How do you bind a surface that is both greasy and charged? Our site, on a DUF2703 domain-containing protein from Desulfobacca acetoxidans, is mostly helical, with leucines, an isoleucine and a phenylalanine lying among lysines and a glutamate. Covering nonpolar side chains is generally favorable, but taking water away from the charges beside them has a cost.

Here is the target: MKQVKTIKITWERLVDDKGETCDRCRDTEIELDKAVRFLEKSLAPGGVHFSVEKRGLNFAEFSQDPSRSNRLWIDGRPLEKWVRAEVGQSPCWGPCQGAECRTLEVNGTIHETIPAELIIKAGLLAVQRQVKKLSGKHP

And here is the starting binder, a nanobody: QVQLVESGGALVQPGGSLRLSCAASGFDFNFGYMRWYRQAPGKEREWVAGMLIVLGQISYEDSVKGRFTISRDDARNTVYLQMNSLKPEDTAVYYCNVEFLSEYWGQGTQVTVSS

Backbone model:
């Protein structure tokens, strides 16, 4: 008997030589950790777990395409596709030095930091999709 | 602003039935973990039933299984608790509760089961 196993969450952001990142990405990491704790607490009794992979971009990669920083994927699909967000950009400072960094717009609200609410919604939708796939495999 | 408004509490005789409603607003209903709790006089608040809306996952406390049924109306953002075969021990204030990042409570509705 097969069940929903582990949903993979991947997060990619600028990490400089000292291991630091910009403010919006640091805040997103806090939000991501909150979201994962909530998802694990809520869904572990049903045998659903989440794994998190945090990938770094070096400054050279970031400089060529700052929109790659602060990108989040759940079950192989970008967060913005799960929650029907629009990707945009705004200036970010500190290690990002005024580059045009990634934003998400949902229902007229622009998010520089990805709030835990969006990550939780996407996680729940990913579980729902996996449950539907498993039920659809029986004749 | 999250709001939960319970209704339907009443005085009923043992063996009777009652349906409670919880109208929800101020959050995305589909992603809520909706629950019913109850608190009898002099006792701690106890969990009765719950539904994780997006997954349709339902659970009940053992003493109410087979007698109580949780359900929903997505168009009205409302959760129901159908209570059948009511006993004096079911007398309590019934609370609606939701968890999504934070936990929010309604103000409660009184159910009294008495001759």
């Amino acid at each position: 008997m097969k069940q929903v196993k582990t949903i993979k969450i991947t997060w990619e952001r600028l990490v400089d030589d000292k291991g630091e990142t910009c403010d919006r990405c640091r805040d997103t990491e806090i939000e991501l950790d909150k979201a994962v704790r909530f998802l694990e607490k809520s869904l572990a009794p049903g045998g659903v777990h989440f794994s998190v992979e945090k990938r770094g971009l070096n400054f050279a990669e970031f400089s060529q395409d700052p929109s790659r920083s602060n990108r989040l994927w759940i079950d192989g699909r970008p967060l913005e596709k799960w929650v029907r967000a629009e990707v945009g950009q705004s200036p970010c400072w500190g290690p990002c030095q005024g580059a045009e960094c990634r934003t998400l717009e949902v229902n007229g609200t622009i998010h520089e930091t990805i709030p835990a609410e969006l990550i939780i919604k996407a996680g729940l939708l990913a579980v729902q999709r996996q449950v539907k796939k498993l039920s659809g495999k029986h004749p | 602003q999250v709001q939960l408004v319970e209704s339907g509490g009443a005085l009923v005789q043992p063996g009777g039935s009652l349906r409670l409603s919880c109208a929800a607003s101020g959050f995305d209903f589909n992603f809520g973990y909706m629950r019913w709790y109850r608190q009898a006089p002099g006792k701690e608040r106890e969990w009765v039933a719950g539904m994780l809306i997006v997954l349709g996952q339902i659970s009940y406390e053992d003493s109410v299984k087979g007698r109580f049924t949780i359900s929903r109306d997505d168009a009205r953002n409302t959760v129901y608790l159908q209570m059948n075969s009511l006993k004096p021990e079911d007398t309590a204030v019934y609370y609606c509760n939701v968890e999504f990042l934070s936990e929010y409570w309604g103000q409660g509705t009184q159910v009294t089961v008495s001759s």

The structures and binding effects that follow may be plausible, but all are computed predictions, not measurements. Numbering runs sequentially along each chain and follows no antibody scheme. Each design modifies the best one so far, which we call the incumbent.

## Design 1: E99D

We begin in the binder's CDR3, where Glu99 rests against target Phe38 and forms a salt bridge with Lys41. E99D shortens it by one carbon. Predicted binding is essentially unchanged, and the incumbent stays. Aspartate only grazes those residues, which suggests that neither close contact is crucial here.

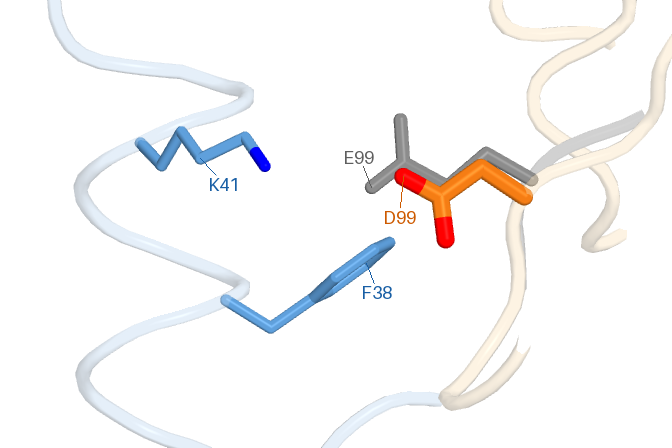
E99D beside target Phe38 and Lys41, with the old side chain gray, the new one orange and the target residues blue. These views use one predicted model apiece and draw its polar contacts as dashes; only those that persist from model to model count as bonds in the text.

## Design 2: F31Y, L55V, F100I

These substitutions span all three binding loops. In CDR1, Phe31 touches target Lys121, Leu124 and Leu125; in CDR2, Leu55 meets Val127 and Gln128; in CDR3, Phe100 lies against Glu117, Ile120 and Lys121. The design ranks far lower. It cannot be placed reliably on the target, perhaps because several nonpolar contacts are reshaped at once.

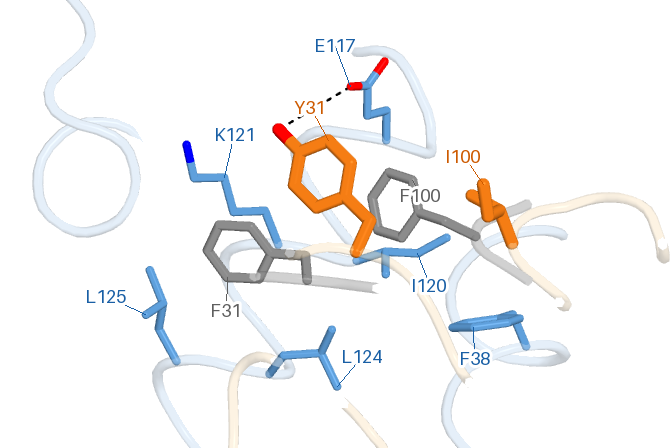
F31Y and F100I, with target Phe38, Glu117, Ile120, Lys121, Leu124 and Leu125.

## Design 3: Y33H

Y33H puts a smaller ring in CDR1, where Tyr33 makes no lasting contact with the target. This is predicted to strengthen binding, and we carry it forward. Histidine makes no consistent contact either, so the contacts leave the gain unexplained.

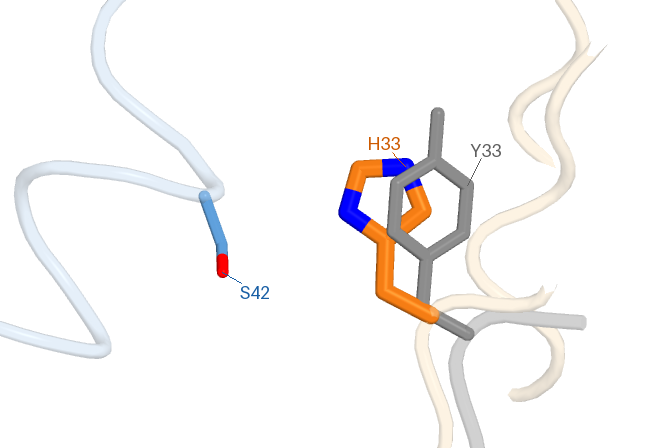
Y33H, shown with target Ser42.

## Design 4: D28N, F31P, L101Q

The binder's Asp28, in CDR1, forms a salt bridge with target Lys121. Phe31 covers that lysine and the nearby leucines, while Leu101, in CDR3, touches target Ala116 and Ile120. Replacing all three is predicted to impair binding severely, and no dependable pose emerges. Lost charge, lost nonpolar surface and proline's constraint on the backbone could each contribute.

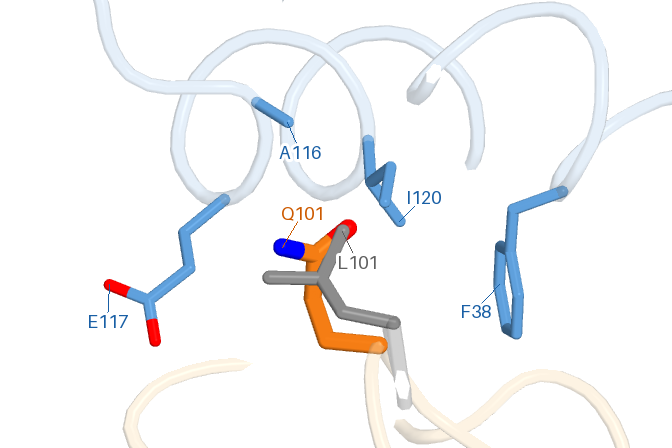
L101Q among target Phe38, Ala116, Glu117 and Ile120.

## Design 5: F100T

The binder's Phe100 now sits against target Glu117 and Ile120, and F100T trades its ring for a small polar side chain. The predicted effect is strongly negative. The model finds no convincing placement, so with its present neighbors the loop seems to depend on that ring.

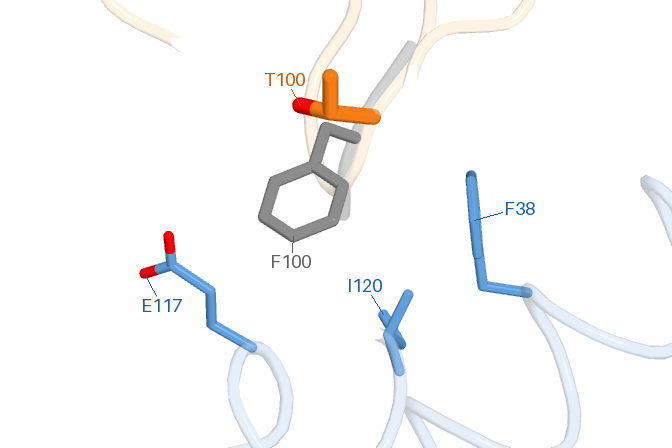
F100T near target Phe38, Glu117 and Ile120.

## Design 6: D28E, Q57L, L101A

Here we lengthen the acid paired with target Lys121, replace a CDR2 glutamine that just brushes target Ser42, and trim the leucine touching target Ala116 and Ile120. The combination ranks higher and becomes the incumbent.

Glu28 keeps the salt bridge, Leu57 reaches target Met1, and Ala101 settles against target Ala116 and Glu117. The binder's His33 also now touches target Phe38 and hydrogen-bonds to Ser42. The nanobody may be seating more snugly, though we cannot credit any one substitution.

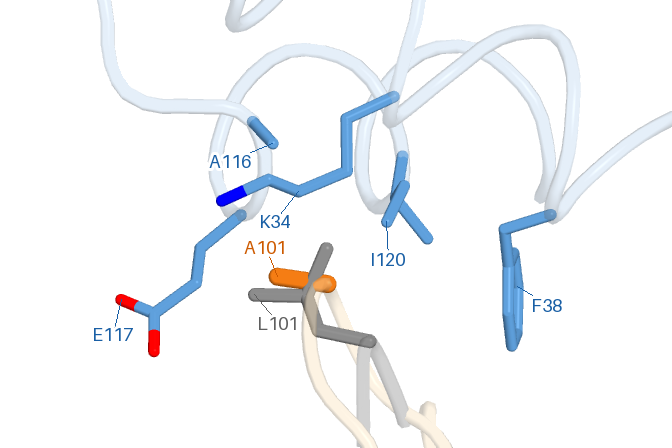
L101A, with target Lys34, Phe38, Ala116, Glu117 and Ile120.

## Design 7: E28F, H33Y, A101L

Phenylalanine replaces the acid bridging to target Lys121. His33, on target Phe38 and Ser42, and Ala101, on target Ala116 and Glu117, revert to their starting identities. Together these are expected to hurt badly, and the binding geometry becomes uncertain. Losing the salt bridge is a plausible cause, but the reversions may also undo earlier gains.

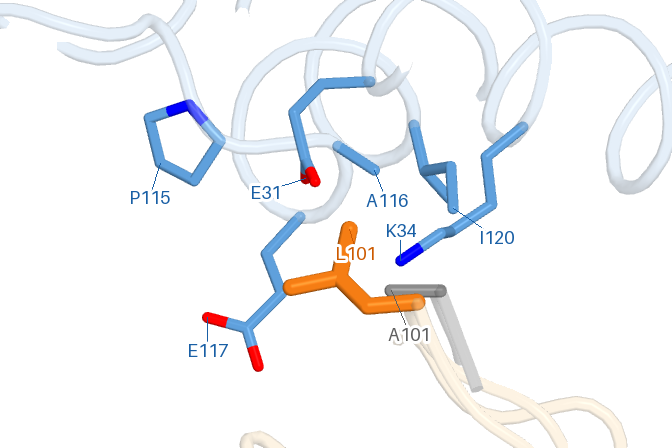
A101L laid onto the earlier design's pose, with target residues including Lys34, Ala116, Glu117 and Ile120.

## Design 8: F100T

In the current incumbent, Phe100 still touches target Glu117 and Ile120, and it again becomes threonine. The substitution is predicted to improve binding, and we keep it.

Thr100 only skims target Phe38 and Ile120, so its own contacts hardly explain the gain. What separates this from design 5 is the presence of Glu28, Leu57 and Ala101, which may seat the loop so that the ring is no longer useful. The same substitution can have opposite effects in different backgrounds.

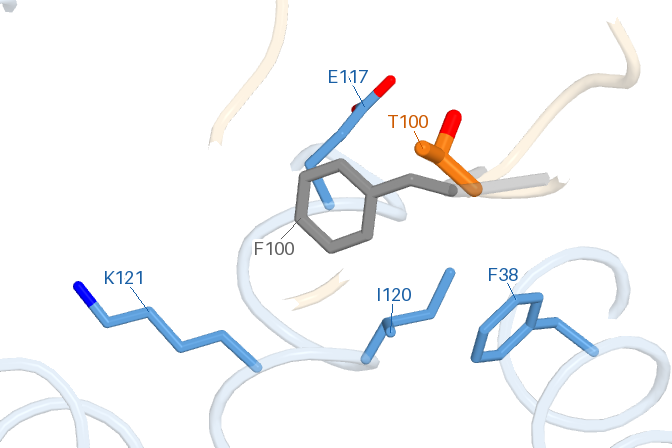
F100T beside target Phe38, Glu117, Ile120 and Lys121.

## Design 9: L55T, L57Y, T100N

The binder's Leu55 lies on target Val127 and Gln128, Leu57 on target Met1, and Thr100 at the fringe of target Phe38 and Ile120. Changing them together is predicted to weaken binding greatly. We have no trustworthy pose to inspect, but more polar replacements for the CDR2 leucines may suit their largely nonpolar partners poorly.

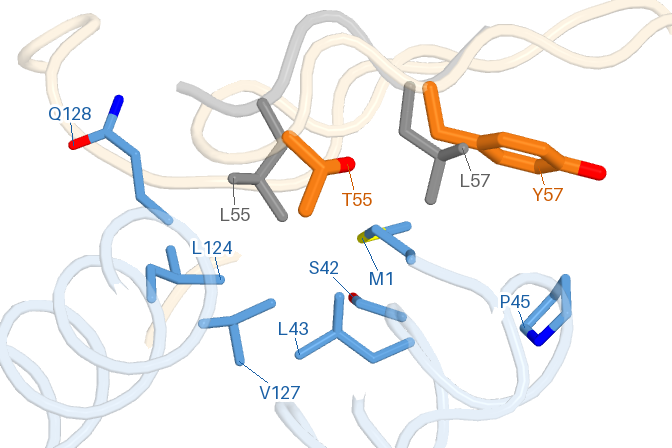
L55T and L57Y laid onto the earlier design's pose, with target residues including Met1, Leu43, Val127 and Gln128.

## Design 10: N30Q, V54L, S102D

Neither Asn30 in CDR1 nor Ser102 in CDR3 holds a steady contact. Val54, in CDR2, touches target Leu124 and makes a backbone hydrogen bond to Gln128. The predicted effect of the three substitutions is positive, giving us a new incumbent.

Leu54 spreads over target Leu124, Leu125 and Gln128, and Asp102 forms a salt bridge with target Lys34. Gln30 stays unengaged, while the binder's Leu57 picks up target Leu43 and Gly46. Broader packing and the new charge pair are both likely contributors, although we cannot separate them.

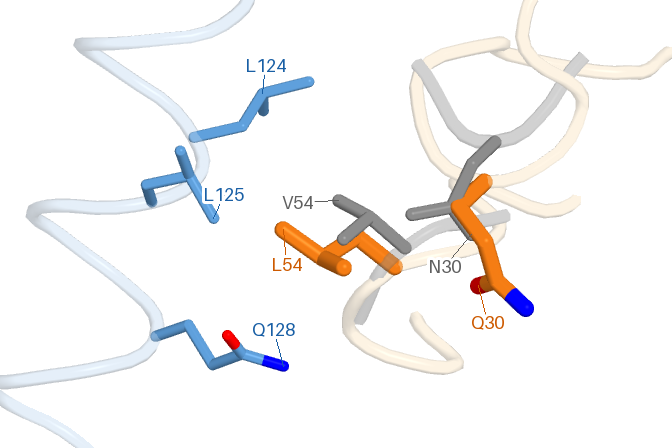
V54L and N30Q, with target Leu124, Leu125 and Gln128.

## Design 11: Q30M

Q30M makes the binder's unengaged Gln30 less polar. The design ranks about level with the incumbent, so glutamine stays. Methionine finds no regular partner either, which probably explains the indifference.

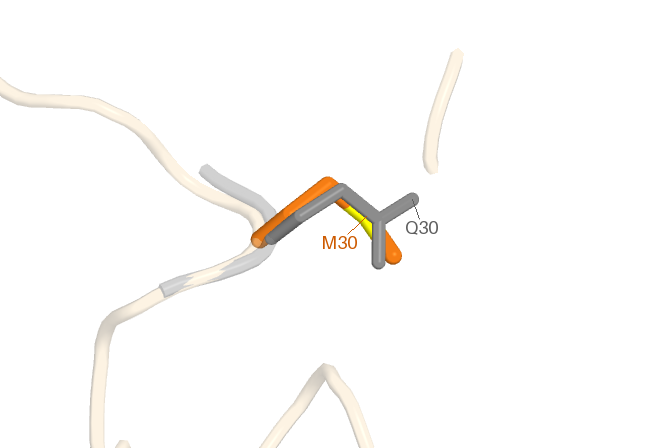
Q30M, with no target residue close enough to be drawn.

## Design 12: R35D

The binder's Arg35, in CDR1, sits near another positive charge, target Lys41, and R35D reverses its sign. This is predicted to impair binding. Aspartate establishes no salt bridge, and the binder's His33 loses its hydrogen bond to target Ser42. Perhaps the acid is too short to reach the lysine, while arginine helps to position its own neighbors.

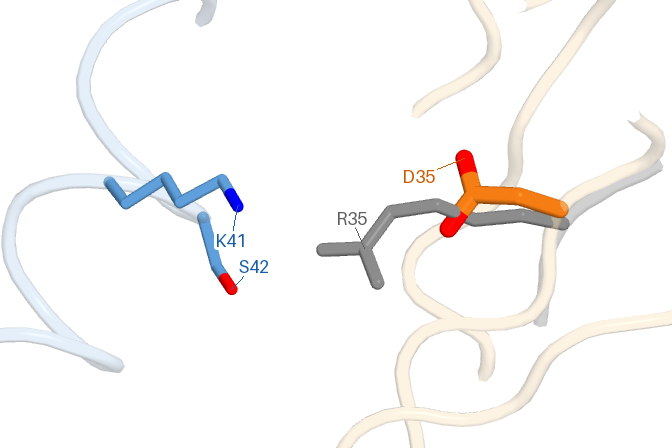
R35D, with target Lys41 and Ser42.

## Design 13: E99I

By now the binder's Glu99 touches target Phe38 without its original salt bridge. With isoleucine in its place, the design ranks lower. Ile99 still meets Phe38, but the binder's Leu57 loses target Leu43 and Gly46. Since aspartate is tolerated in design 1, losing the charge or adding a branch near the backbone may be what disturbs the fit.

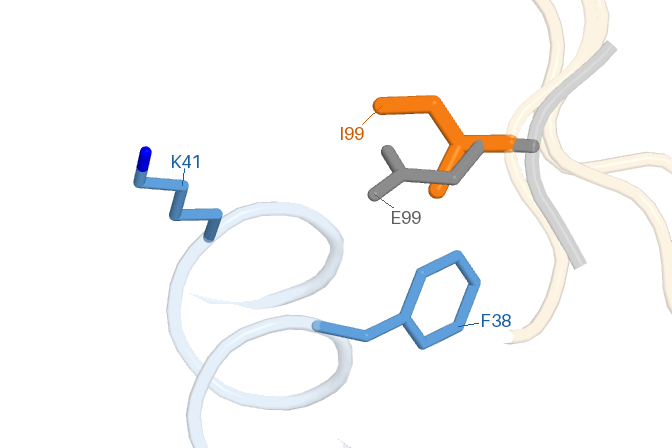
E99I beside target Phe38 and Lys41.

## Design 14: L57M

L57M puts a more flexible nonpolar chain where the binder's Leu57 touches target Met1, Leu43 and Gly46. It is expected neither to help nor to hurt, and leucine remains. Methionine retains only Met1, suggesting that the other contacts are not essential in themselves.

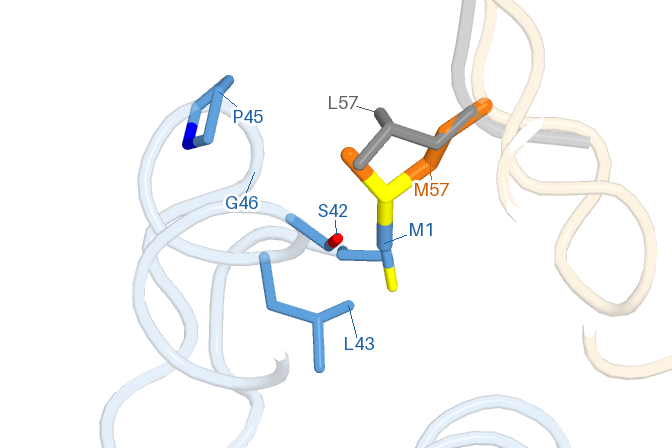
L57M among target Met1, Ser42, Leu43, Pro45 and Gly46.

## Design 15: H33E

The binder's His33 lies against target Phe38 and Ser42, hydrogen-bonding to the serine. Substituting glutamate leaves predicted binding about where it is, so the incumbent holds. Glu33 preserves both the Phe38 contact and the hydrogen bond. A polar side chain smaller than tyrosine may be all this position needs.

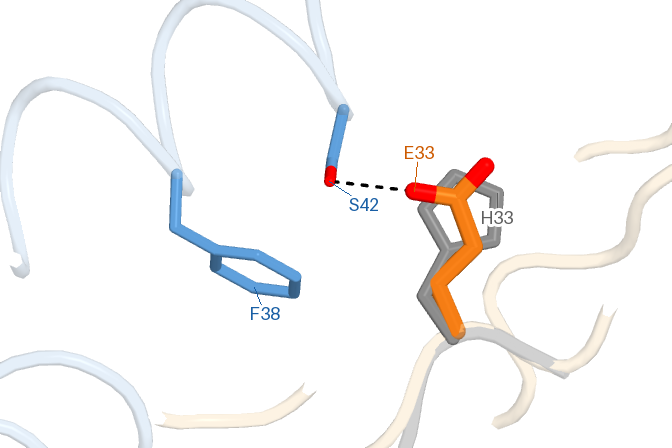
H33E next to target Phe38 and Ser42.

## Design 16: R35W, L55Q, L57R

Tryptophan replaces the arginine near target Lys41. Glutamine replaces Leu55, which touches target Met1, Val127 and Gln128, and arginine replaces Leu57, on target Met1, Leu43 and Gly46. This set is predicted to weaken binding sharply.

None of the new side chains keeps hold of the target, and the nanobody shifts. Its Leu52 leaves target Ser42, Leu43 and Leu124, while its Ile53 moves onto Phe38 and Leu124 and its Leu54 onto Leu43. Losing the nonpolar CDR2 surface is a likely cause, though the tryptophan may share the blame.

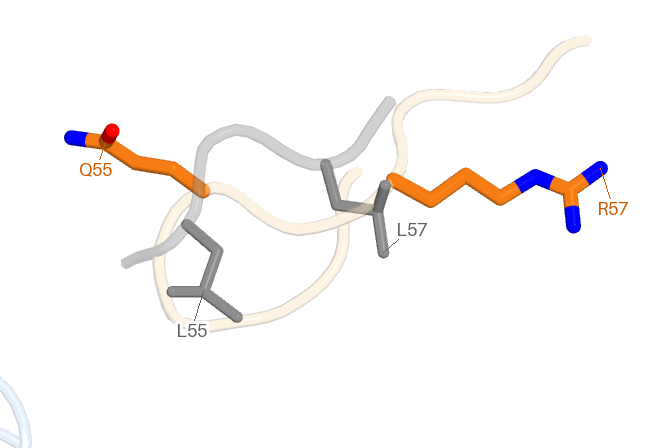
L55Q and L57R, with the old binder laid onto the new pose and no target residue close enough to be drawn.

## What the target asks of a binder

The best overall is design 10, which ranks far higher than the start and has a confidently predicted interface. It carries D28E, N30Q, Y33H, V54L, Q57L, F100T, L101A and S102D.

Here is its sequence: QVQLVESGGALVQPGGSLRLSCAASGFEFQFGHMRWYRQAPGKEREWVAGMLILLGLISYEDSVKGRFTISRDDARNTVYLQMNSLKPEDTAVYYCNVETADEYWGQGTQVTVSS

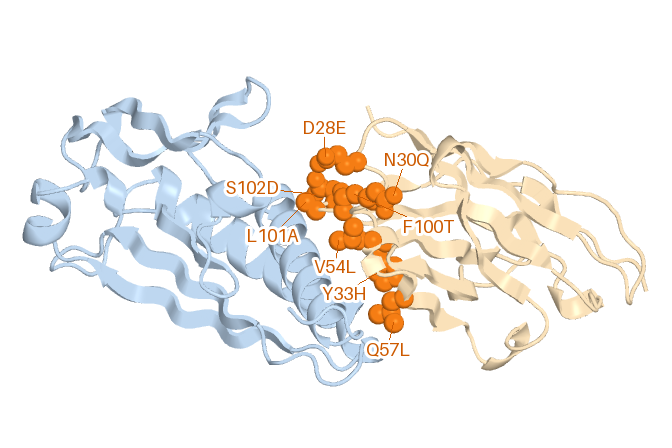
The whole final complex, with the target pale blue, the binder pale orange and side chains that differ from the start as orange spheres.

The predictions favor a nonpolar core, with the binder's Phe31 and leucines 52, 54, 55 and 57 covering target Met1, Leu43, Leu124, Leu125 and Val127. Methionine also serves at 57. Around that core, the favored design places acids at binder positions 28 and 102, facing target Lys121 and Lys34. Histidine or glutamate at 33 supplies a hydrogen bond to target Ser42.

In CDR3, the predictions favor an acid at 99 and small residues at 100 and 101, with the caution that Thr100 helps only once Glu28, Leu57 and Ala101 are present. They argue against combinations that make the CDR2 leucines polar, replace Phe31 or remove the acid at 28. They also discourage turning the binder's Arg35 into aspartate merely because a target lysine is near: an opposite charge is expected to pay only if it can reach its partner and leave the surrounding fit intact.